Mutations in a nanobody designed against a MoaD/ThiS family protein

The target is a MoaD/ThiS family protein from a Chloroflexota bacterium: MEAQTMMVNVRLSADMANILGKPRLTVPLEQDATVADLITILREQHPALQQNLNHVVPIISGHHASPTQQLSAGQEVALLRPIAGG

The starting nanobody, numbered sequentially along its chain: QVQLQESGGGLVQPGGSLRLSCAASGSTSSILYMGWYRQVPGKERELVATISTGGRIRFADSARGRFTISRGNAKNTVYLQMNNLKPEDTAVYYCWSLYYLGYFSSTWGQGTQVTVSS

All structures and binding outcomes here are computed predictions, not laboratory measurements.

1. What does R56A, in the nanobody's CDR2, do to binding? Predicted affinity decreases sharply. R56 forms a salt bridge with target D37 and a hydrogen bond to the backbone of target D32, while alanine makes no lasting contact. This acidic patch probably needs a long, positive partner. The starting design remains the parent sequence, which only an improved mutant replaces.

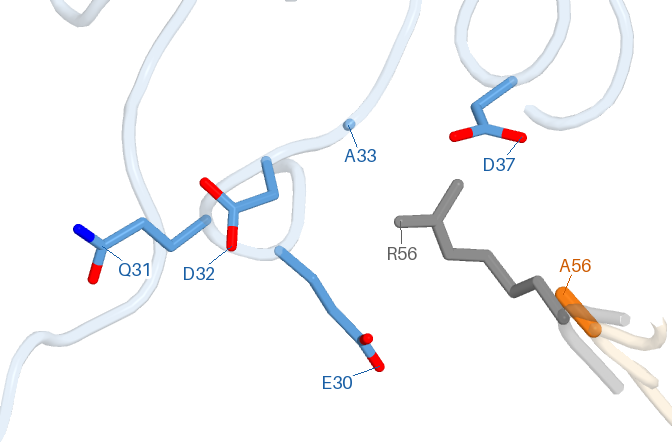
R56A is shown near target D32 and D37, with the old side chain gray, the new one orange and target residues blue. Here and below, any dashes link polar atoms that lie close in one sampled model; some don't hold up in repeat predictions, and the text doesn't count them.

2. How does a mutant with W96D and F104I, both in CDR3, fare? The modelled interaction gets much weaker, and the nanobody cannot be placed reliably. In the parent sequence, W96 lies against target T40 and R43, and F104 occupies a hydrophobic patch of target V35, A36, I39, V56, P58 and P67. Losing either ring could be responsible.

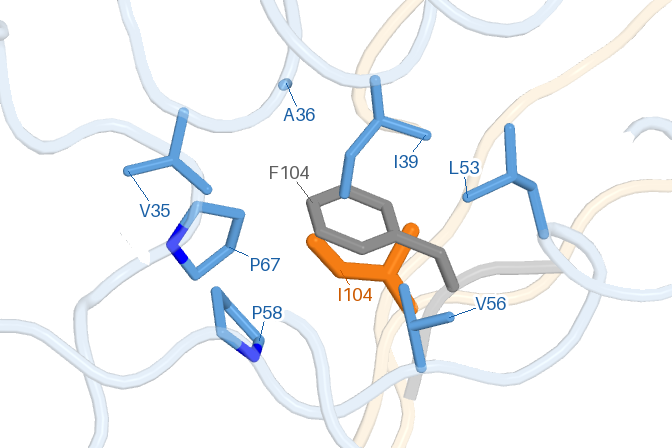
F104I is shown with target V35, I39, V56 and P58.

3. What follows from L32F and Y33H in CDR1? Predicted affinity decreases. F32 keeps the contacts with target A36 and P67 and adds T68. H33 hydrogen-bonds to target D37 and T40 but loses tyrosine's packing against T40, and nanobody R56 fits less closely against target D37. The added hydrogen bond may not make up for a smaller ring, though L32F could also be costly.

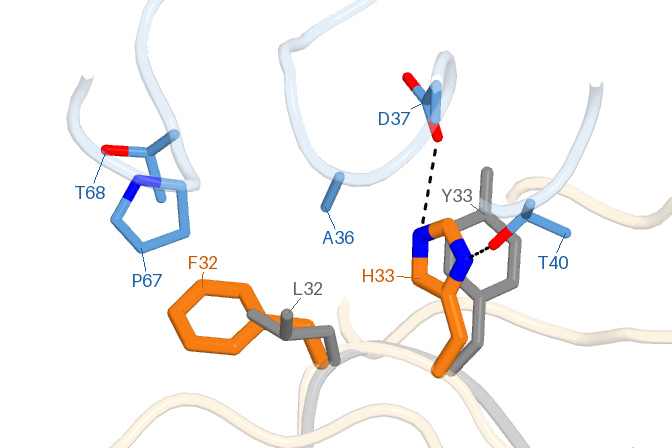
Y33H and L32F are shown with target A36, D37, T40, P67 and T68.

4. What happens when Y33V in CDR1 joins F104W in CDR3? The modelled interaction gets weaker. Valine only grazes target A36 and T40 and cannot hydrogen-bond to D37. W104 still covers the hydrophobic patch and reaches target N54, but loses the backbone pairing with target H55. Either mutation could explain the decline.

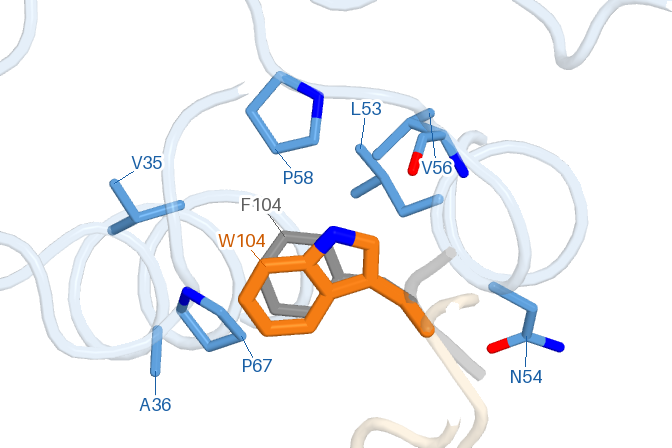
F104W is shown with target V35, N54, V56 and P58.

5. How do the CDR3 mutations Y100K and F104V affect binding? There is a large decrease in predicted affinity. K100 still touches target P67, but V104 no longer reaches target V35 or A36. Nanobody L98 also loses target I39, and nanobody Y103 loses target H55. Valine may be too small for the patch, although lysine's share is unknown.

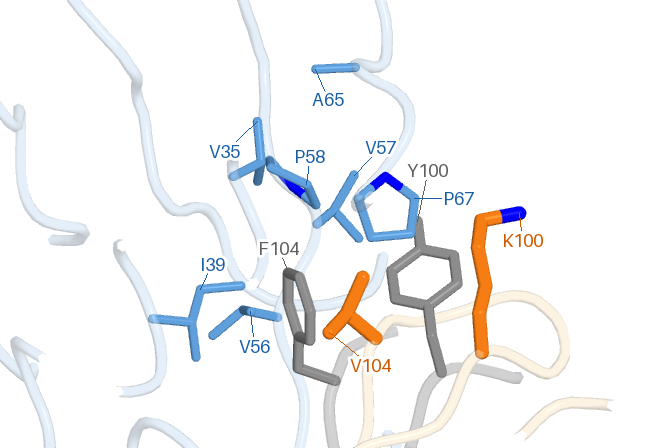
F104V and Y100K are shown with target V35, I39, P58 and P67.

6. What is the effect of Y33K in CDR1 with Y100H in CDR3? The modelled interaction becomes far weaker, with no dependable binding arrangement. The mutations remove tyrosines that rest on target A36, D37 and T40 (Y33) and on target P67 (Y100). Lysine might pair with target D37 in principle, but it offers the helix no flat ring.

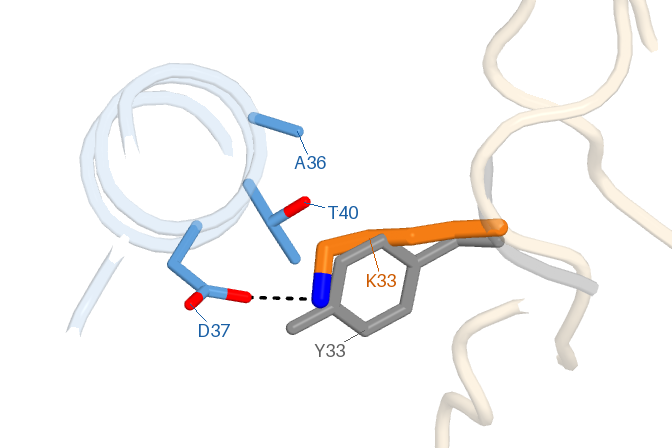
Y33K is shown with target A36, D37 and T40.

7. How does CDR3 respond to G102W and F104D? Predicted affinity decreases steeply, and the geometry of the complex is uncertain. G102 only brushes target V57 in the parent sequence, so tryptophan adds considerable bulk, while aspartate brings a charge to the position facing the hydrophobic patch. Either could plausibly disrupt the loop's fit.

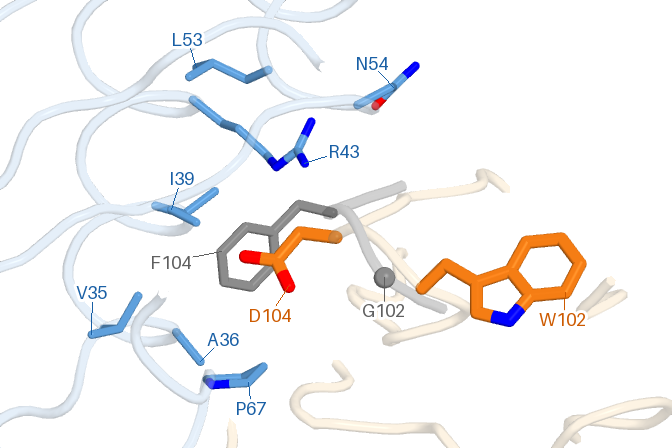
F104D and G102W are shown with target V35, I39, N54 and P67.

8. What comes of Y33L in CDR1 with R58K in CDR2? The modelled interaction weakens. Leucine hardly reaches target A36 and T40 and gives up the hydrogen bond to D37. K58 preserves the salt bridge with target E44 but loses contact with I41. Both positions thus cover less of the same target helix, which may explain the result.

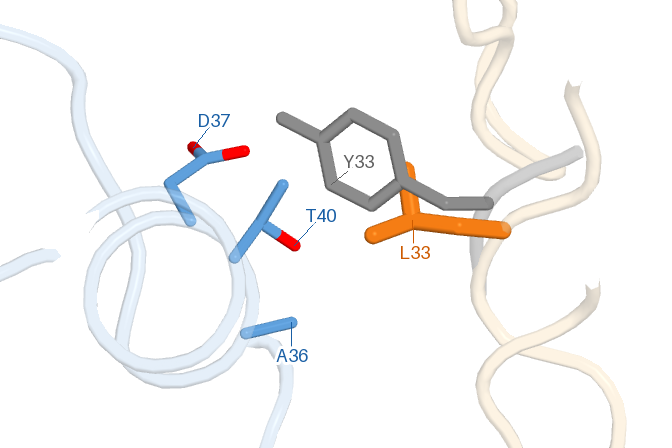
Y33L is shown with target A36, D37 and T40.

9. What do R56N in CDR2 and S106Y in CDR3 do together? They greatly decrease predicted affinity. Short, neutral N56 holds no stable contact, so the salt bridge with target D37 disappears, as with alanine. Y106 leans on target R43 and N54 and keeps a backbone hydrogen bond to N54, but loses serine's side-chain hydrogen bonds. The missing charge may be enough to account for the drop.

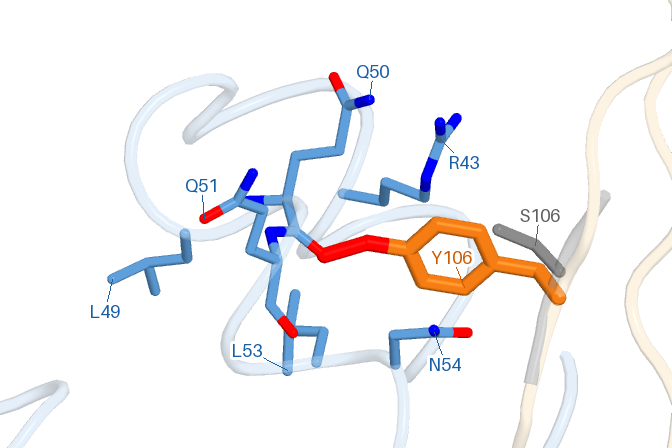
S106Y is shown with target R43, L53 and N54.

10. What does S105I in CDR3 do? Predicted affinity increases, and this mutant becomes the parent sequence. Like serine, isoleucine only skims target N54 and H55, so direct contact does not explain the gain. Nanobody Y103 gains a hydrogen bond to target H55 and framework Y37 meets target R43, although nanobody F104 packs less against target V56. The mutation may act by adjusting how the loop sits.

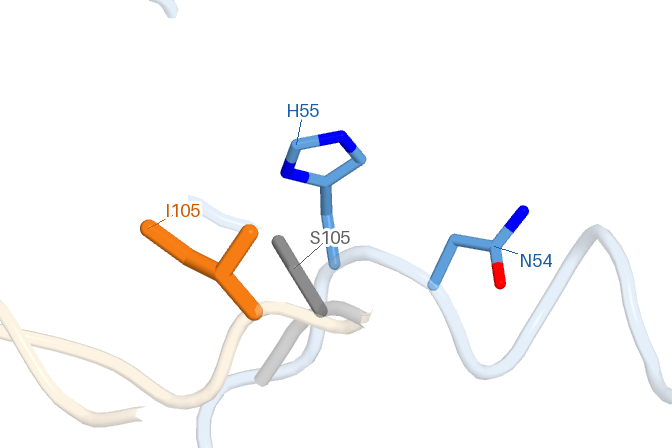
S105I is shown with target N54 and H55.

11. How does the new parent sequence take L32M in CDR1 and Y100N in CDR3? The modelled interaction gets weaker. M32 still touches target A36 and P67, and N100 still touches P67. Nanobody I105 settles against target H55, while nanobody Y103 loses its hydrogen bond there. These small shifts give no clear explanation.

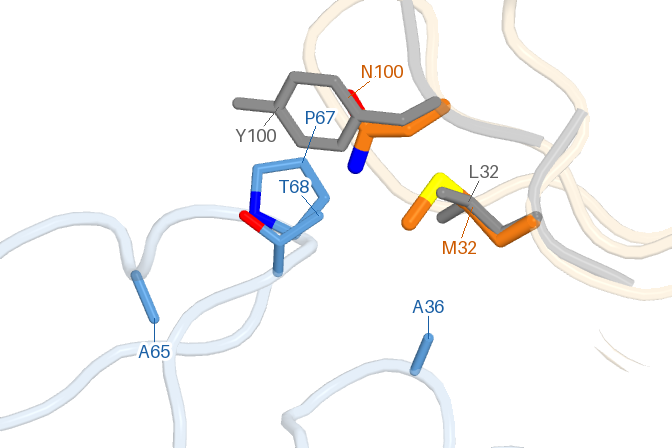
L32M and Y100N are shown with target A36 and P67.

12. What results from L32Y in CDR1 and S106P in CDR3? A large decrease in predicted affinity follows. Y32 trades target A36 for T68. Proline has neither a hydroxyl nor a backbone NH, and position 106 loses its hydrogen bonds to target R43 and N54. That probably matters, despite new bonds from nanobody Y100 and F104 to the target backbone, but the two mutations cannot be separated.

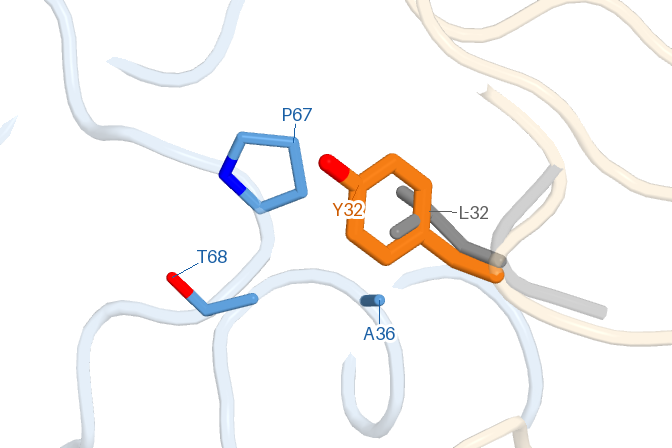
L32Y is shown with target A36, P67 and T68.

13. How does a mutant with Y100H and F104L in CDR3 compare? Predicted affinity is essentially unchanged, so the parent sequence stays. H100 keeps contact with target P67. L104 loses target V35, A36 and P67, but lies against I39, V56 and P58 and retains the backbone pairing with V56. A ring therefore seems dispensable at position 104, and the tolerance of Y100H points to Y33K as the likelier problem in mutant 6.

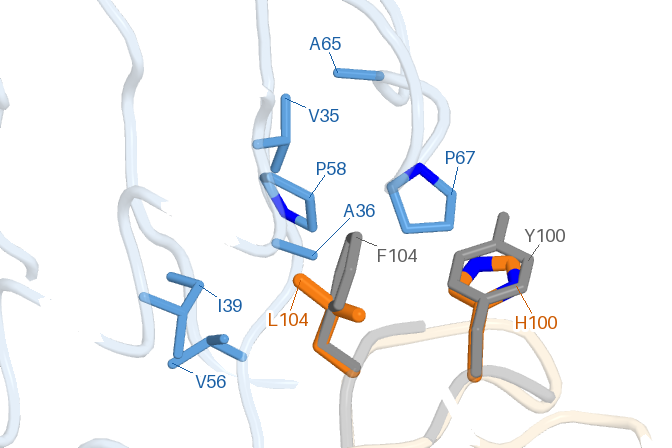
F104L and Y100H are shown with target I39, V56, P58 and P67.

14. What happens with Y33M in CDR1 and R58Y in CDR2? The modelled interaction gets much weaker, and no trustworthy complex emerges. Methionine cannot reproduce the Y33 hydrogen bond to target D37, and tyrosine cannot replace the R58 salt bridge with target E44. Losing both links to this helix is a plausible cause.

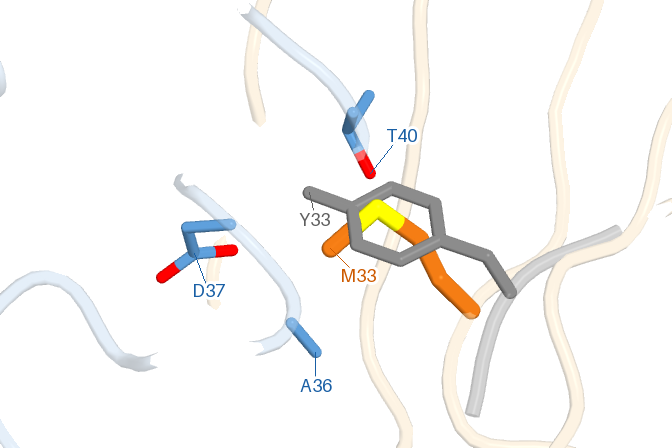
Y33M is shown with target A36, D37 and T40.

15. What about Y33L in CDR1 with G102Y in CDR3? Predicted affinity decreases markedly, and the nanobody's position is unresolved. Leucine again removes the ring that meets target A36, D37 and T40. Mutant 8 still docks with Y33L, so replacing G102, which just grazes target H64, may add harm by crowding or stiffening the loop.

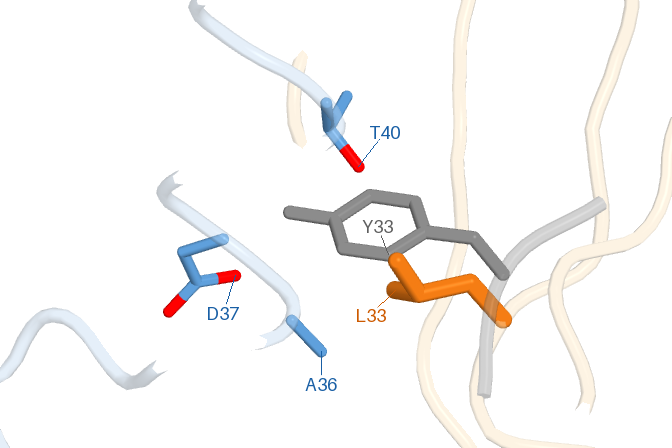
Y33L is shown beside target A36, D37 and T40.

16. How do R58Y in CDR2 and Y100I in CDR3 change binding? The modelled interaction is far weaker, without a reliable docking position. In the parent sequence, R58 meets target I41 and E44, and Y100 meets target P67. Both mutants carrying R58Y behave this way, which implicates the lost charge without isolating it.

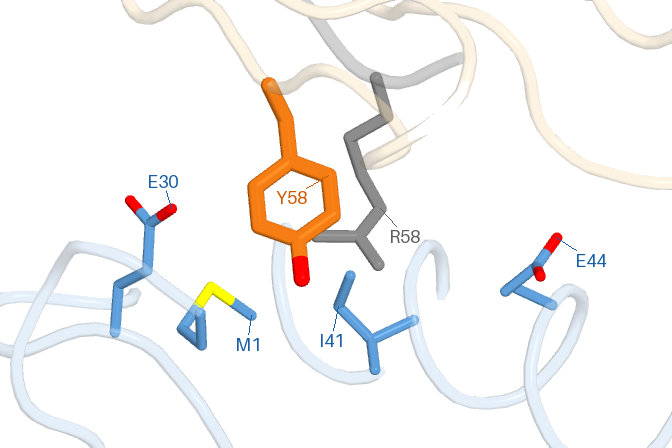
R58Y is shown with target I41 and E44.

17. What is the outcome of R56K in CDR2 with S106T in CDR3? Predicted affinity increases, and both mutations enter the parent sequence. K56 keeps the salt bridge with target D37, though not the one arginine makes with target E30 in the previous parent. T106 preserves the hydrogen bonds to target R43 and N54, adds one to the backbone of L53, and nestles against R43. Threonine's extra methyl group may improve the fit, but neither mutation is tested alone.

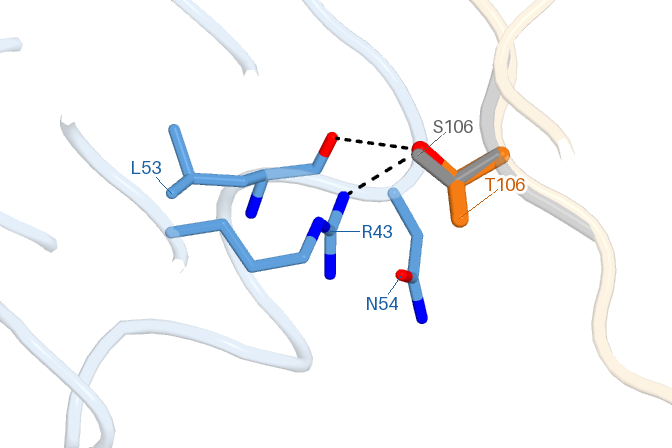
S106T is shown with target R43, L53 and N54.

18. What do Y33W in CDR1 and I105H in CDR3 bring? The modelled interaction gets stronger, and both are carried forward. W33 covers target A36, D37 and T40 and now hydrogen-bonds to T40 as well as D37. H105 stays on the fringe of target N54 and H55. Nanobody Y100 gains contacts with target P58 and the A65 backbone, while nanobody Y103 loses its hydrogen bond to target H55. The broad indole with its polar NH is a plausible, unproven source of the gain.

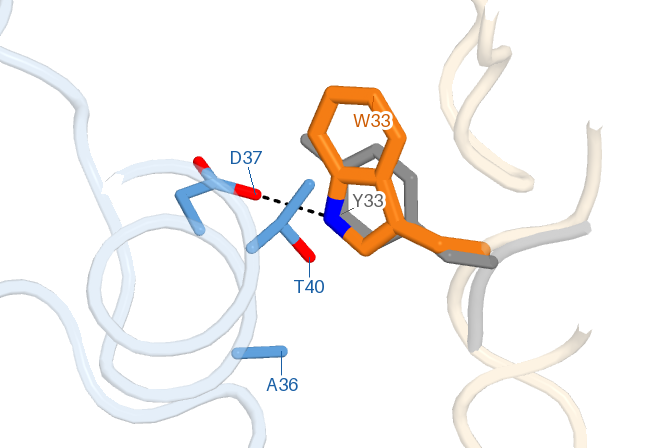
Y33W is shown with target A36, D37 and T40.

19. What does R58K in CDR2 do by itself? It decreases predicted affinity, so R58 stays. Lysine still touches target I41 and forms the salt bridge with target E44, but lacks arginine's close packing against E44. Charge alone seems insufficient here, and arginine's broad, flat guanidinium group probably fits better.

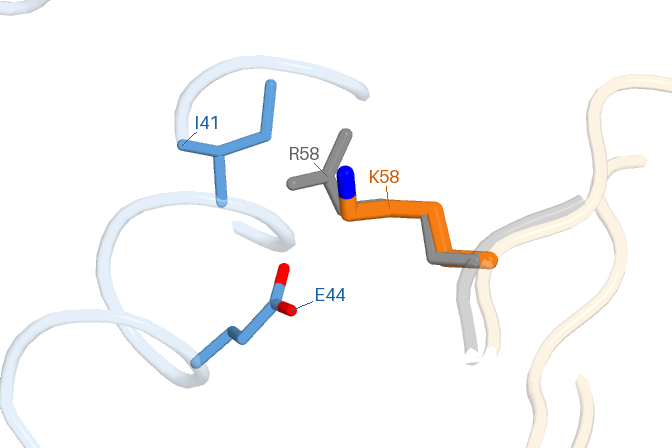
R58K is shown with target I41 and E44.

The best design is mutant 18, which differs from the start by Y33W, R56K, S105H and S106T. Its predicted affinity is much higher, and its interface is modelled with confidence: QVQLQESGGGLVQPGGSLRLSCAASGSTSSILWMGWYRQVPGKERELVATISTGGKIRFADSARGRFTISRGNAKNTVYLQMNNLKPEDTAVYYCWSLYYLGYFHTTWGQGTQVTVSS

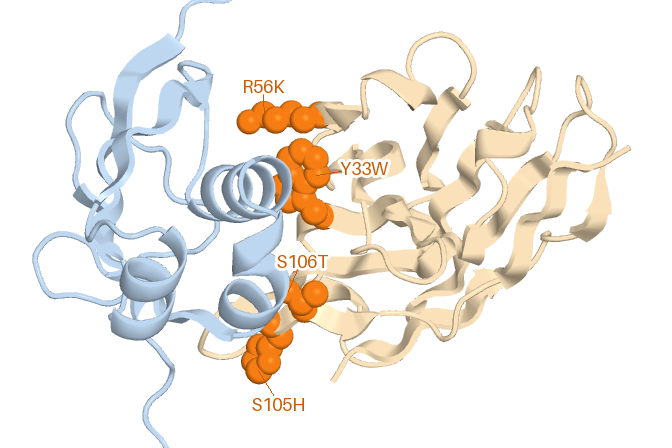
The final complex shows the target in pale blue, the nanobody in pale orange and the side chains that differ from the start as orange spheres.

Around the target's D37–E44 helix, the predictions favor a large, hydrogen-bonding aromatic at nanobody position 33, lysine or arginine at 56 facing target D37, and arginine at 58 facing target E44. Every improved design also keeps nanobody L32, W96 and L98 against this helix.

In CDR3, they favor phenylalanine, or leucine as tested alongside Y100H, at position 104, covering target I39, V56 and P58 while pairing with the V56 backbone. Position 106 appears to need a small hydroxyl-bearing residue for target R43 and N54. Tyrosine or histidine suits position 100 beside target P67, and the peripheral position 105 accepts isoleucine or histidine.

The predictions disfavor neutral residues at nanobody positions 56 and 58, and lysine at 58. With less certainty, because these mutations come in pairs, they also argue against non-aromatic residues at 33, bulky rings at 102, small or charged side chains at 104, and proline or tyrosine at 106.